Nanobody substitutions against tRNA 2-thiouridine synthesizing protein B

Our target is tRNA 2-thiouridine synthesizing protein B from Neptunomonas. The site spans strands, adjoining loops and a helical face, and is rich in acidic and polar side chains.

Here is the target: MTTLHTINKPPSNAALWHSCIAALLPGDTLLIIENGVYAATHTIIAQQLSTLEEIDISFLSADLQARGLILADNNKISAVDDQQFVELACQHSKTVSWF

And here is our starting binder, a nanobody: EVQLVESGGGLVQPGGSLRLSCAASGRTILTYVLAWYRQAPGKGRELVAGIIYYGRADYADSVKGRFTISRDNAKNTLYLQMNSLRPEDTAVYYCVAYKARDPNDLNLEEELFDYWGQGTLVTVSS

Predicted starting complex, target first:
């Protein structure tokens, strides 16, 4: 049993990000959406995310594109499109939204 | 980390068939480029086939028309159907993966693959 987590606030909401990261369990996915995608330009959070083991970390590509953001060259994170988002939601037993 | 475990290797006569499976665990592989590499005794590693999320695949010339790569994203599993096997196909076959930056990017350069299975031996011999 694994969880899809979504987070839609930027890393400047430090309490939300800390709570979200602390809740991640092996096999979970963190999908970063809306203003959460500003994590792509936040060096400290990006490094923290890259150290997570057994967690899939993805950014919603539409939200990156809408904000003109490009993911840093990092083999631990990726962009996913809306079709992949739907399939991620189907693969996990539940979804938790961090807002 | 992603863990990859191959199975299905064995001894088969020329002209025979085998199906390799690769079970992935630790993370969903849905956002991963998946591939098979092989290494024959005394040779370097070489690409066999690779596949992206949307199912677009590419094959080494030496296996085109005989091998079919497929993935089952719901089961977190990669497959290689090998038909019309030849002695030259004798090798250790490795399941490999890397996280795709773009869901449509099919790049199979060996250096991109961060995760490697332990390998499964395929021997094609009379």
């Amino acid at each position: 049993m694994t969880t899809l987590h979504t987070i839609n606030k930027p890393p400047s909401n430090a309490a939300l990000w800390h709570s979200c990261i602390a809740a991640l369990l092996p096999g979970d996915t963190l999908l970063i959406i809306e203003n959460g995608v500003y994590a792509a330009t936040h060096t400290i959070i990006a490094q923290q995310l890259s150290t997570l083991e057994e967690i899939d970390i993805s950014f919603l590509s539409a939200d990156l594109q809408a904000r003109g953001l490009i993911l840093a060259d990092n083999n631990k994170i990726s962009a996913v499109d809306d079709q992949q988002f739907v399939e991620l939601a189907c693969q996990h037993s539940k979804t938790v939204s961090w807002f | 980390e992603v863990q990859l475990v191959e199975s299905g290797g064995g001894l088969v006569q020329p002209g025979g068939s085998l199906r390799l499976s690769c079970a992935a665990s630790g993370r969903t592989i849905l956002t991963y480029v998946l591939a098979w590499y092989r290494q024959a005794p005394g040779k370097g590693r070489e690409l066999v086939a690779g596949i992206i999320y949307y199912g677009r695949a590419d094959y080494a010339d030496s296996v085109k028309g005989r091998f079919t790569i497929s993935r089952d994203n719901a089961k977190n599993t990669l497959y290689l159907q090998m038909n019309s096997l030849r002695p030259e196909d004798t090798a250790v076959y490795y399941c490999v993966a890397y996280k795709a930056r773009d869901p449509n990017d099919l790049n199979l350069e060996e250096e991109l693959f961060d995760y490697w299975g332990q390998g499964t031996l395929v021997t094609v011999s009379s």

Every structure and binding effect we discuss is predicted, and none is measured. Numbering runs sequentially along each chain, without an antibody scheme.

At the start, the binder's CDR1 loop reaches from target Glu54 to Gln91, CDR2 sits beside target Asp81 to Glu87, and CDR3 lies around target Ser78. All substitutions are in the binder. Each design is built on the baseline, the best so far, and its substitutions carry forward only if it becomes the new baseline.

1. We begin with Gly26Asp/Tyr53Val, which greatly underperforms in silico. No reliable pose emerges. Valine cannot reproduce the CDR2 tyrosine's hydrogen bond to target Glu87, and aspartate brings negative charge near target Glu54. Either could be responsible.

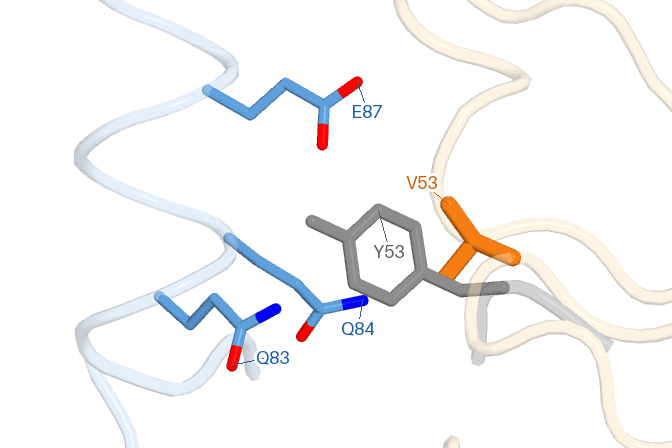
Tyr53Val is overlaid on the earlier pose, with the old side chain gray, the new one orange, and target Gln83, Gln84 and Glu87 blue. Only one of the repeated predictions is pictured each time, with dashes for its possible hydrogen bonds; the text follows the consensus of the predictions, so the two can differ.

2. Tyr53Lys/Lys99Tyr is predicted to be strongly deleterious, leaving the binder's placement uncertain. In CDR3, binder Lys99 normally forms a salt bridge with target Asp56 and hydrogen bonds to target Ser78 and the Ile57 backbone. That charge and the ring at binder position 53 disappear together, so we cannot separate their effects.

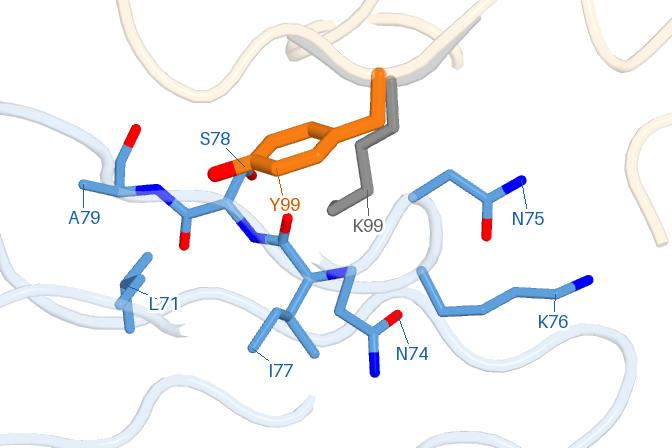
Lys99Tyr is overlaid on the earlier pose beside target Lys76, Ile77 and Ser78.

3. With Arg27Lys/Leu30Asn, the modelled interface deteriorates sharply, and no dependable pose remains. In baseline CDR1, Arg27 hydrogen bonds to the target backbone at Leu52 and Ile55, while binder Leu30 rests against the helix. Lysine offers fewer hydrogen bond donors, and asparagine less nonpolar surface.

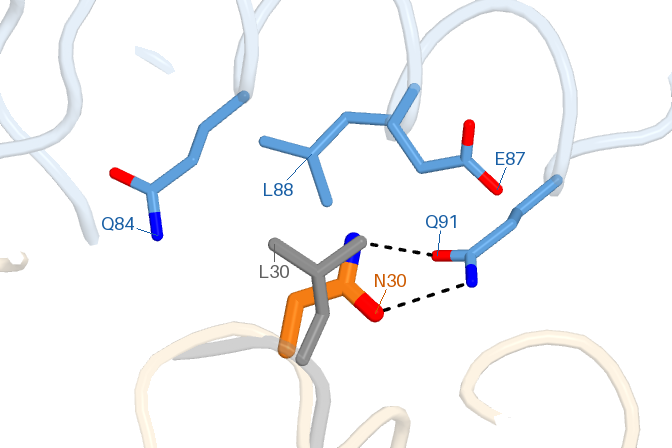
Leu30Asn appears with target Gln84, Glu87, Leu88 and Gln91.

4. Tyr53Phe outperforms the baseline in silico and replaces it. The ring still lies against target Gln84 and Glu87, so the hydroxyl's bond to Glu87 appears dispensable. Elsewhere, binder Asn104 gains a hydrogen bond to target Gln84, while binder Arg101 loses its salt bridge to target Asp73. These exchanges do not clearly explain the gain.

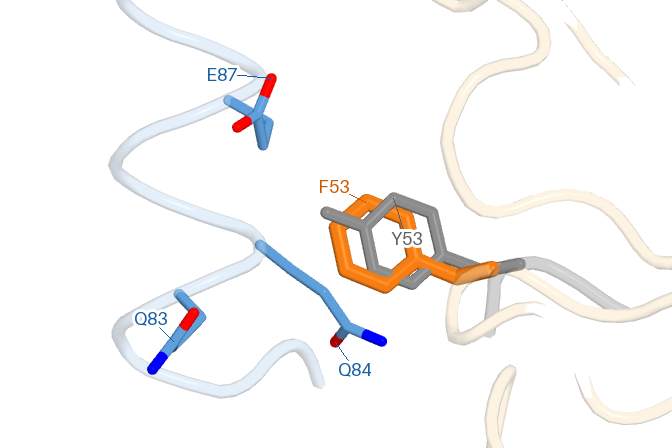
Tyr53Phe appears with target Gln83, Gln84 and Glu87.

5. Tyr54Leu underperforms badly in silico, with no convincing pose. This CDR2 tyrosine hydrogen bonds to target Asp81 and touches target Gln83. Leucine has neither ring nor hydroxyl, and probably suits this polar patch poorly.

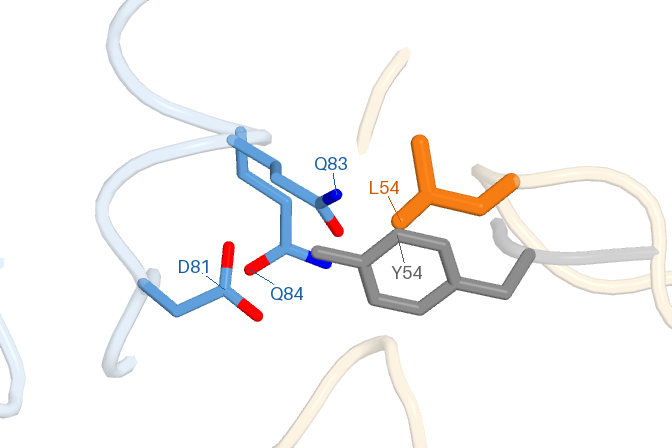
Tyr54Leu is shown beside target Asp81, Gln83 and Gln84.

6. For Thr31Gly/Arg101Phe, the prediction is strongly deleterious, and the pose is unresolved. Glycine removes a side chain that touches target Val80 and Gln84. Phenylalanine replaces an arginine that hydrogen bonds to the backbone of target Leu71. Both losses may matter.

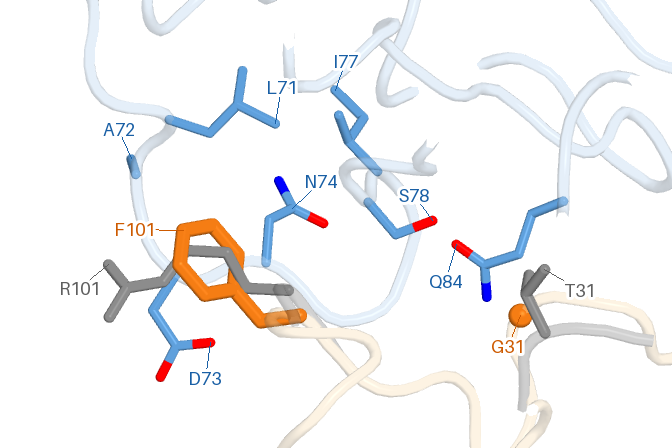
Thr31Gly/Arg101Phe is shown with target Leu71, Asp73, Ser78 and Gln84.

7. Now take Lys99Tyr alone: the modelled interface deteriorates severely. This substitution is enough to lose a credible pose, plausibly because a bulky, neutral ring cannot replace lysine's salt bridge to target Asp56.

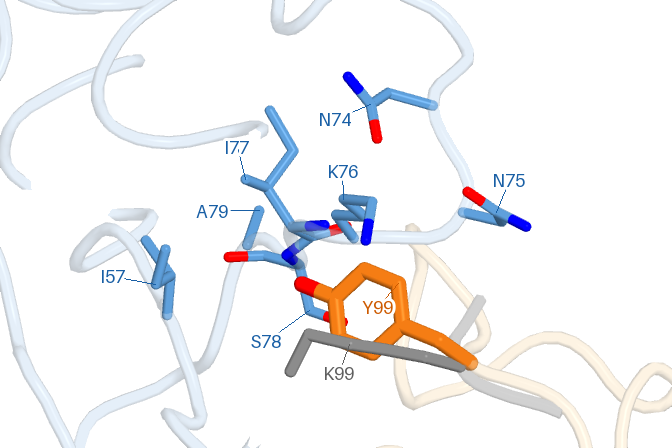
Lys99Tyr is superimposed on the earlier pose near target Ile57, Lys76 and Ser78.

8. Tyr54Ala/Lys99Gln underperforms by a wide margin in silico and cannot be placed reliably. Alanine cannot supply tyrosine's bond to target Asp81. Glutamine can hydrogen bond, but has no charge to pair with target Asp56.

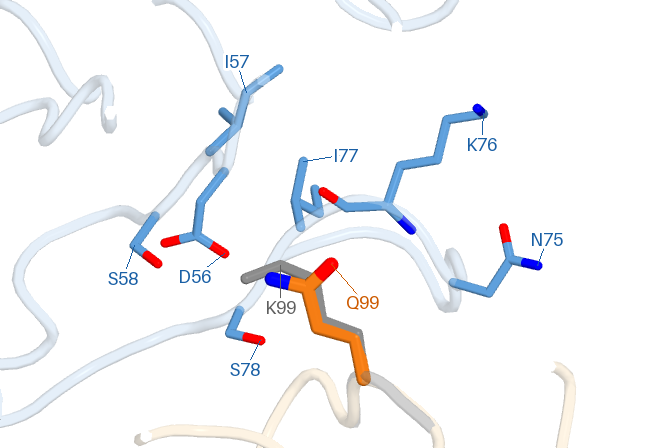
Lys99Gln is overlaid on the earlier pose near target Asp56, Ile57 and Ser78.

9. Leu30Ile/Pro103Thr is predicted to be highly deleterious. Yet isoleucine adds contact with target Gln84, and threonine hydrogen bonds to that residue and the backbone of target Ala79. Meanwhile, binder Arg27 and Lys99 lose bonds to the target backbone. Perhaps proline's rigidity helps shape CDR3; new contacts alone do not guarantee a better design.

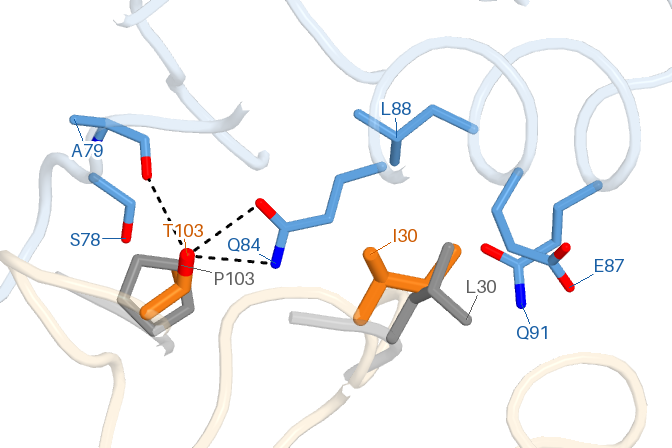
Leu30Ile/Pro103Thr appears with target Ala79, Gln84, Glu87 and Leu88.

10. With Arg27Phe/Asn104Ser, the modelled interface deteriorates drastically, leaving no trustworthy pose. Phenylalanine cannot donate arginine's hydrogen bond to the backbone of target Ile55, and serine may be too short to reach target Gln84 as asparagine does.

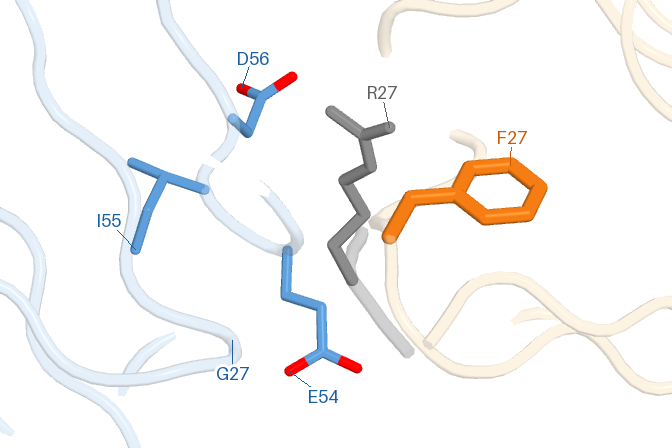
Arg27Phe is superimposed on the earlier pose beside target Glu54, Ile55 and Asp56.

11. Tyr54Phe/Asp114Ser greatly underperforms in silico, and its placement is uncertain. Phenylalanine keeps the ring but lacks the hydroxyl for target Asp81. We cannot blame that alone, since binder Asp114, which hydrogen bonds to target Asn75, also changes.

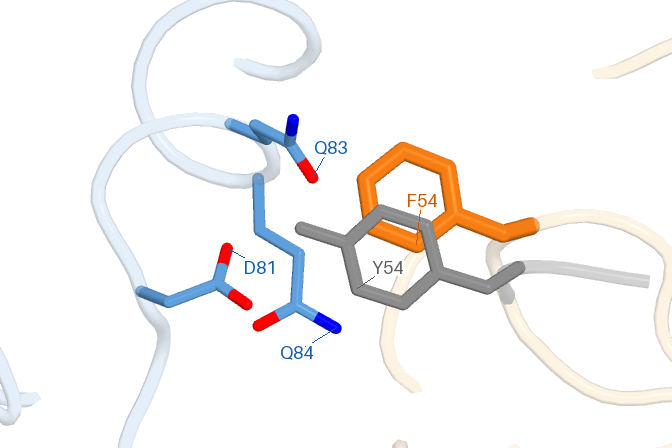
Tyr54Phe is drawn with target Asp81, Gln83 and Gln84.

12. With Leu30Ile/Lys99Arg, the modelled interface improves, giving us a new baseline. Arginine keeps the salt bridge to target Asp56, and its broad guanidinium group offers more donors: new hydrogen bonds reach target Ser58 and the Lys76 backbone. Isoleucine adds contact with target Gln84, while binder Arg27 and Tyr32 now engage target Asp56. This design cannot apportion the credit.

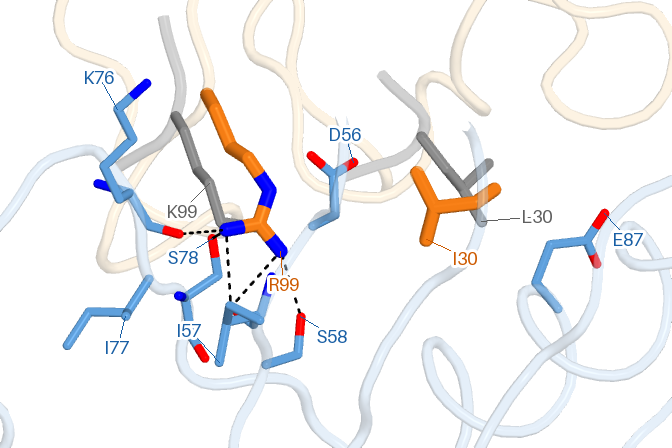
Leu30Ile/Lys99Arg is drawn with target Asp56, Ser58, Lys76, Ser78 and Glu87.

13. Ile52Asn/Phe53Tyr is predicted to be beneficial and becomes the baseline. The restored tyrosine hydrogen bonds to target Glu87 and also touches target Gln83. Binder position 52 makes no consistent target contact before or after. Since phenylalanine was favored earlier, asparagine may be altering the loop's preferences, but its effect is not isolated.

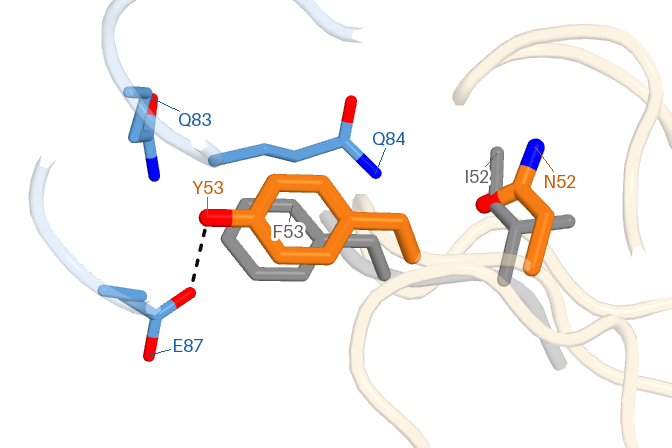
Ile52Asn/Phe53Tyr appears with target Gln83, Gln84 and Glu87.

14. Thr31Ile/Tyr54Asn underperforms heavily in silico. Isoleucine sets a nonpolar group against target Asp56, which threonine only grazes. Asparagine loses tyrosine's hydrogen bonds to target Asp81 and Gln83, probably for lack of reach.

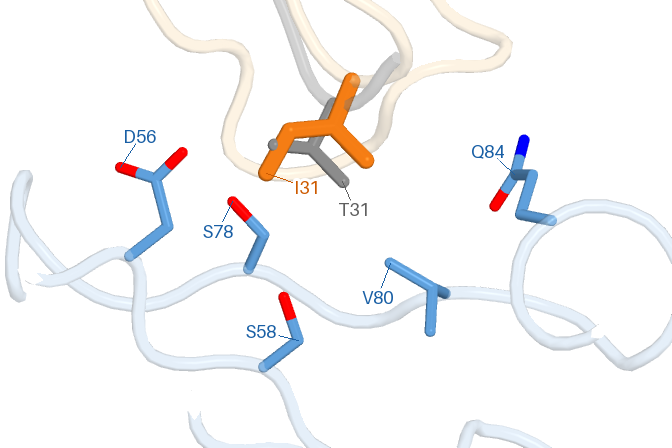
Thr31Ile is shown among target Asp56, Ser58, Ser78, Val80 and Gln84.

15. Arg99Lys is predicted to be deleterious. Lysine forms a salt bridge with target Asp56, but loses arginine's bonds to target Ser58 and the Ile57 and Lys76 backbones. Binder Arg27 and Tyr32 also lose their bonds to target Asp56. This isolates arginine's advantage and suggests that charge is only part of it.

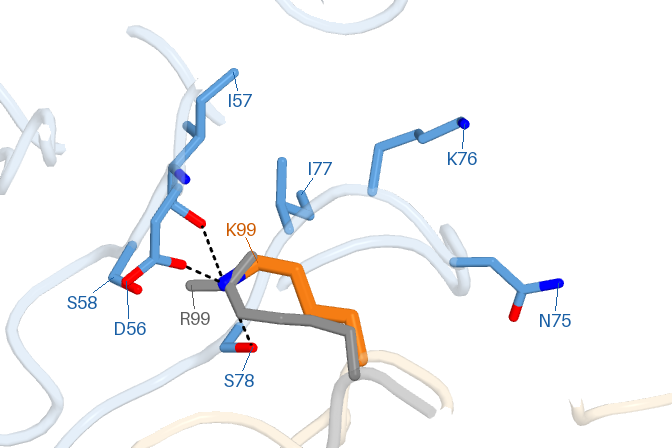
Arg99Lys is drawn with target Asp56, Ile57, Ser58, Lys76 and Ser78.

16. Under Ile30Leu/Arg99Leu, the modelled interface deteriorates steeply, with no reliable pose. Earlier baselines tolerate leucine at binder position 30, so suspicion falls on position 99, where leucine cannot hydrogen bond to target Ser58 or the nearby backbone.

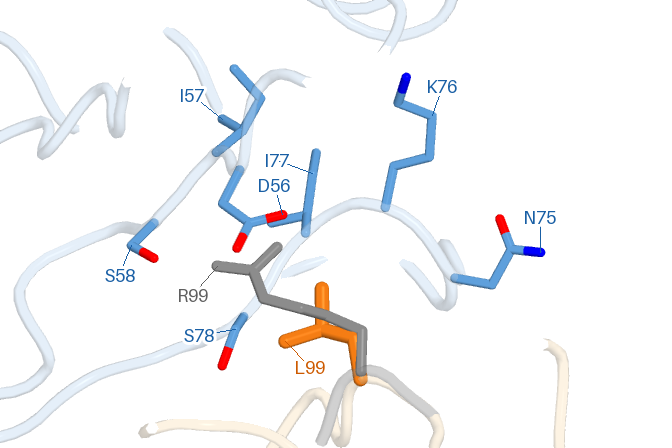
Arg99Leu is overlaid on the earlier pose among target Asp56, Ser58 and Ser78.

17. Ile30Arg/Tyr54Asn is predicted to be severely deleterious, and the pose is unresolved. Arginine may fit poorly where isoleucine nestles against target Leu88, while asparagine again removes the tyrosine that reaches target Asp81.

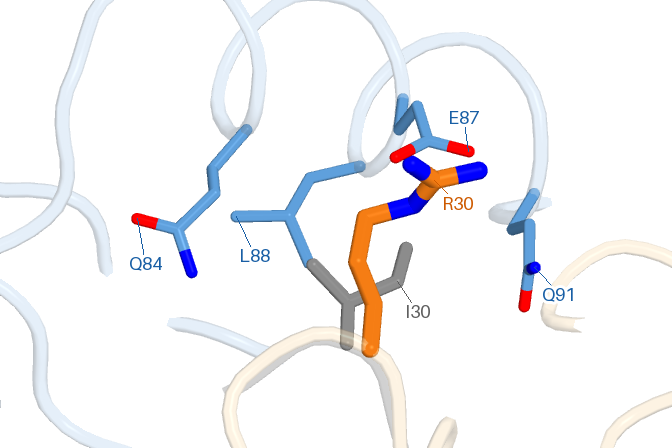
Ile30Arg is superimposed on the earlier pose by target Gln84, Glu87, Leu88 and Gln91.

18. Ile30Gln/Pro103Asn greatly underperforms in silico. Glutamine retains contact with target Leu88 but gives up target Gln84, Glu87 and Gln91. Asparagine adds hydrogen bonds to target Asp81 and Gln84, apparently too little to offset poorer packing or a looser CDR3.

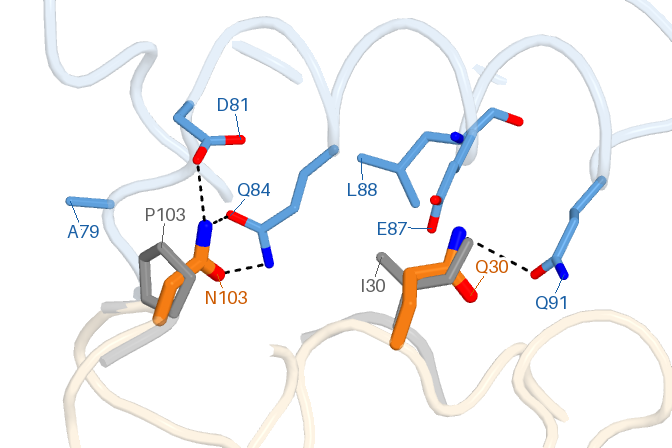
Ile30Gln/Pro103Asn appears with target Asp81, Gln84, Glu87, Leu88 and Gln91.

Our best overall is design 13, which far outperforms the start in silico and has a confidently predicted interface. It carries Leu30Ile/Ile52Asn/Lys99Arg, with binder position 53 back at tyrosine.

Here is its sequence: EVQLVESGGGLVQPGGSLRLSCAASGRTIITYVLAWYRQAPGKGRELVAGINYYGRADYADSVKGRFTISRDNAKNTLYLQMNSLRPEDTAVYYCVAYRARDPNDLNLEEELFDYWGQGTLVTVSS

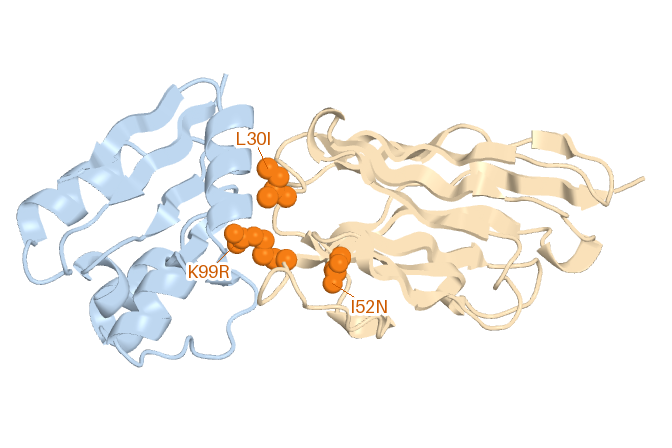
The final complex shows the target in pale blue and the binder in pale orange, with side chains that differ from the start as orange spheres.

So what does this target want? The predictions favor a positive hydrogen bond donor at binder position 99, arginine above lysine, with binder Arg27 and Tyr32 joining it around target Asp56. Against the helix, they favor isoleucine or leucine at binder position 30 and an aromatic ring at 53, which is tyrosine alongside Asn52 in our best design. At binder position 54, they favor tyrosine reaching target Asp81.

They argue against neutral residues at binder position 99 and against replacing binder Tyr54. More tentatively, because the evidence comes from paired substitutions, they discourage polar or charged residues at binder position 30, and trading away binder Arg27, Thr31, Arg101 or Pro103, even when new hydrogen bonds appear.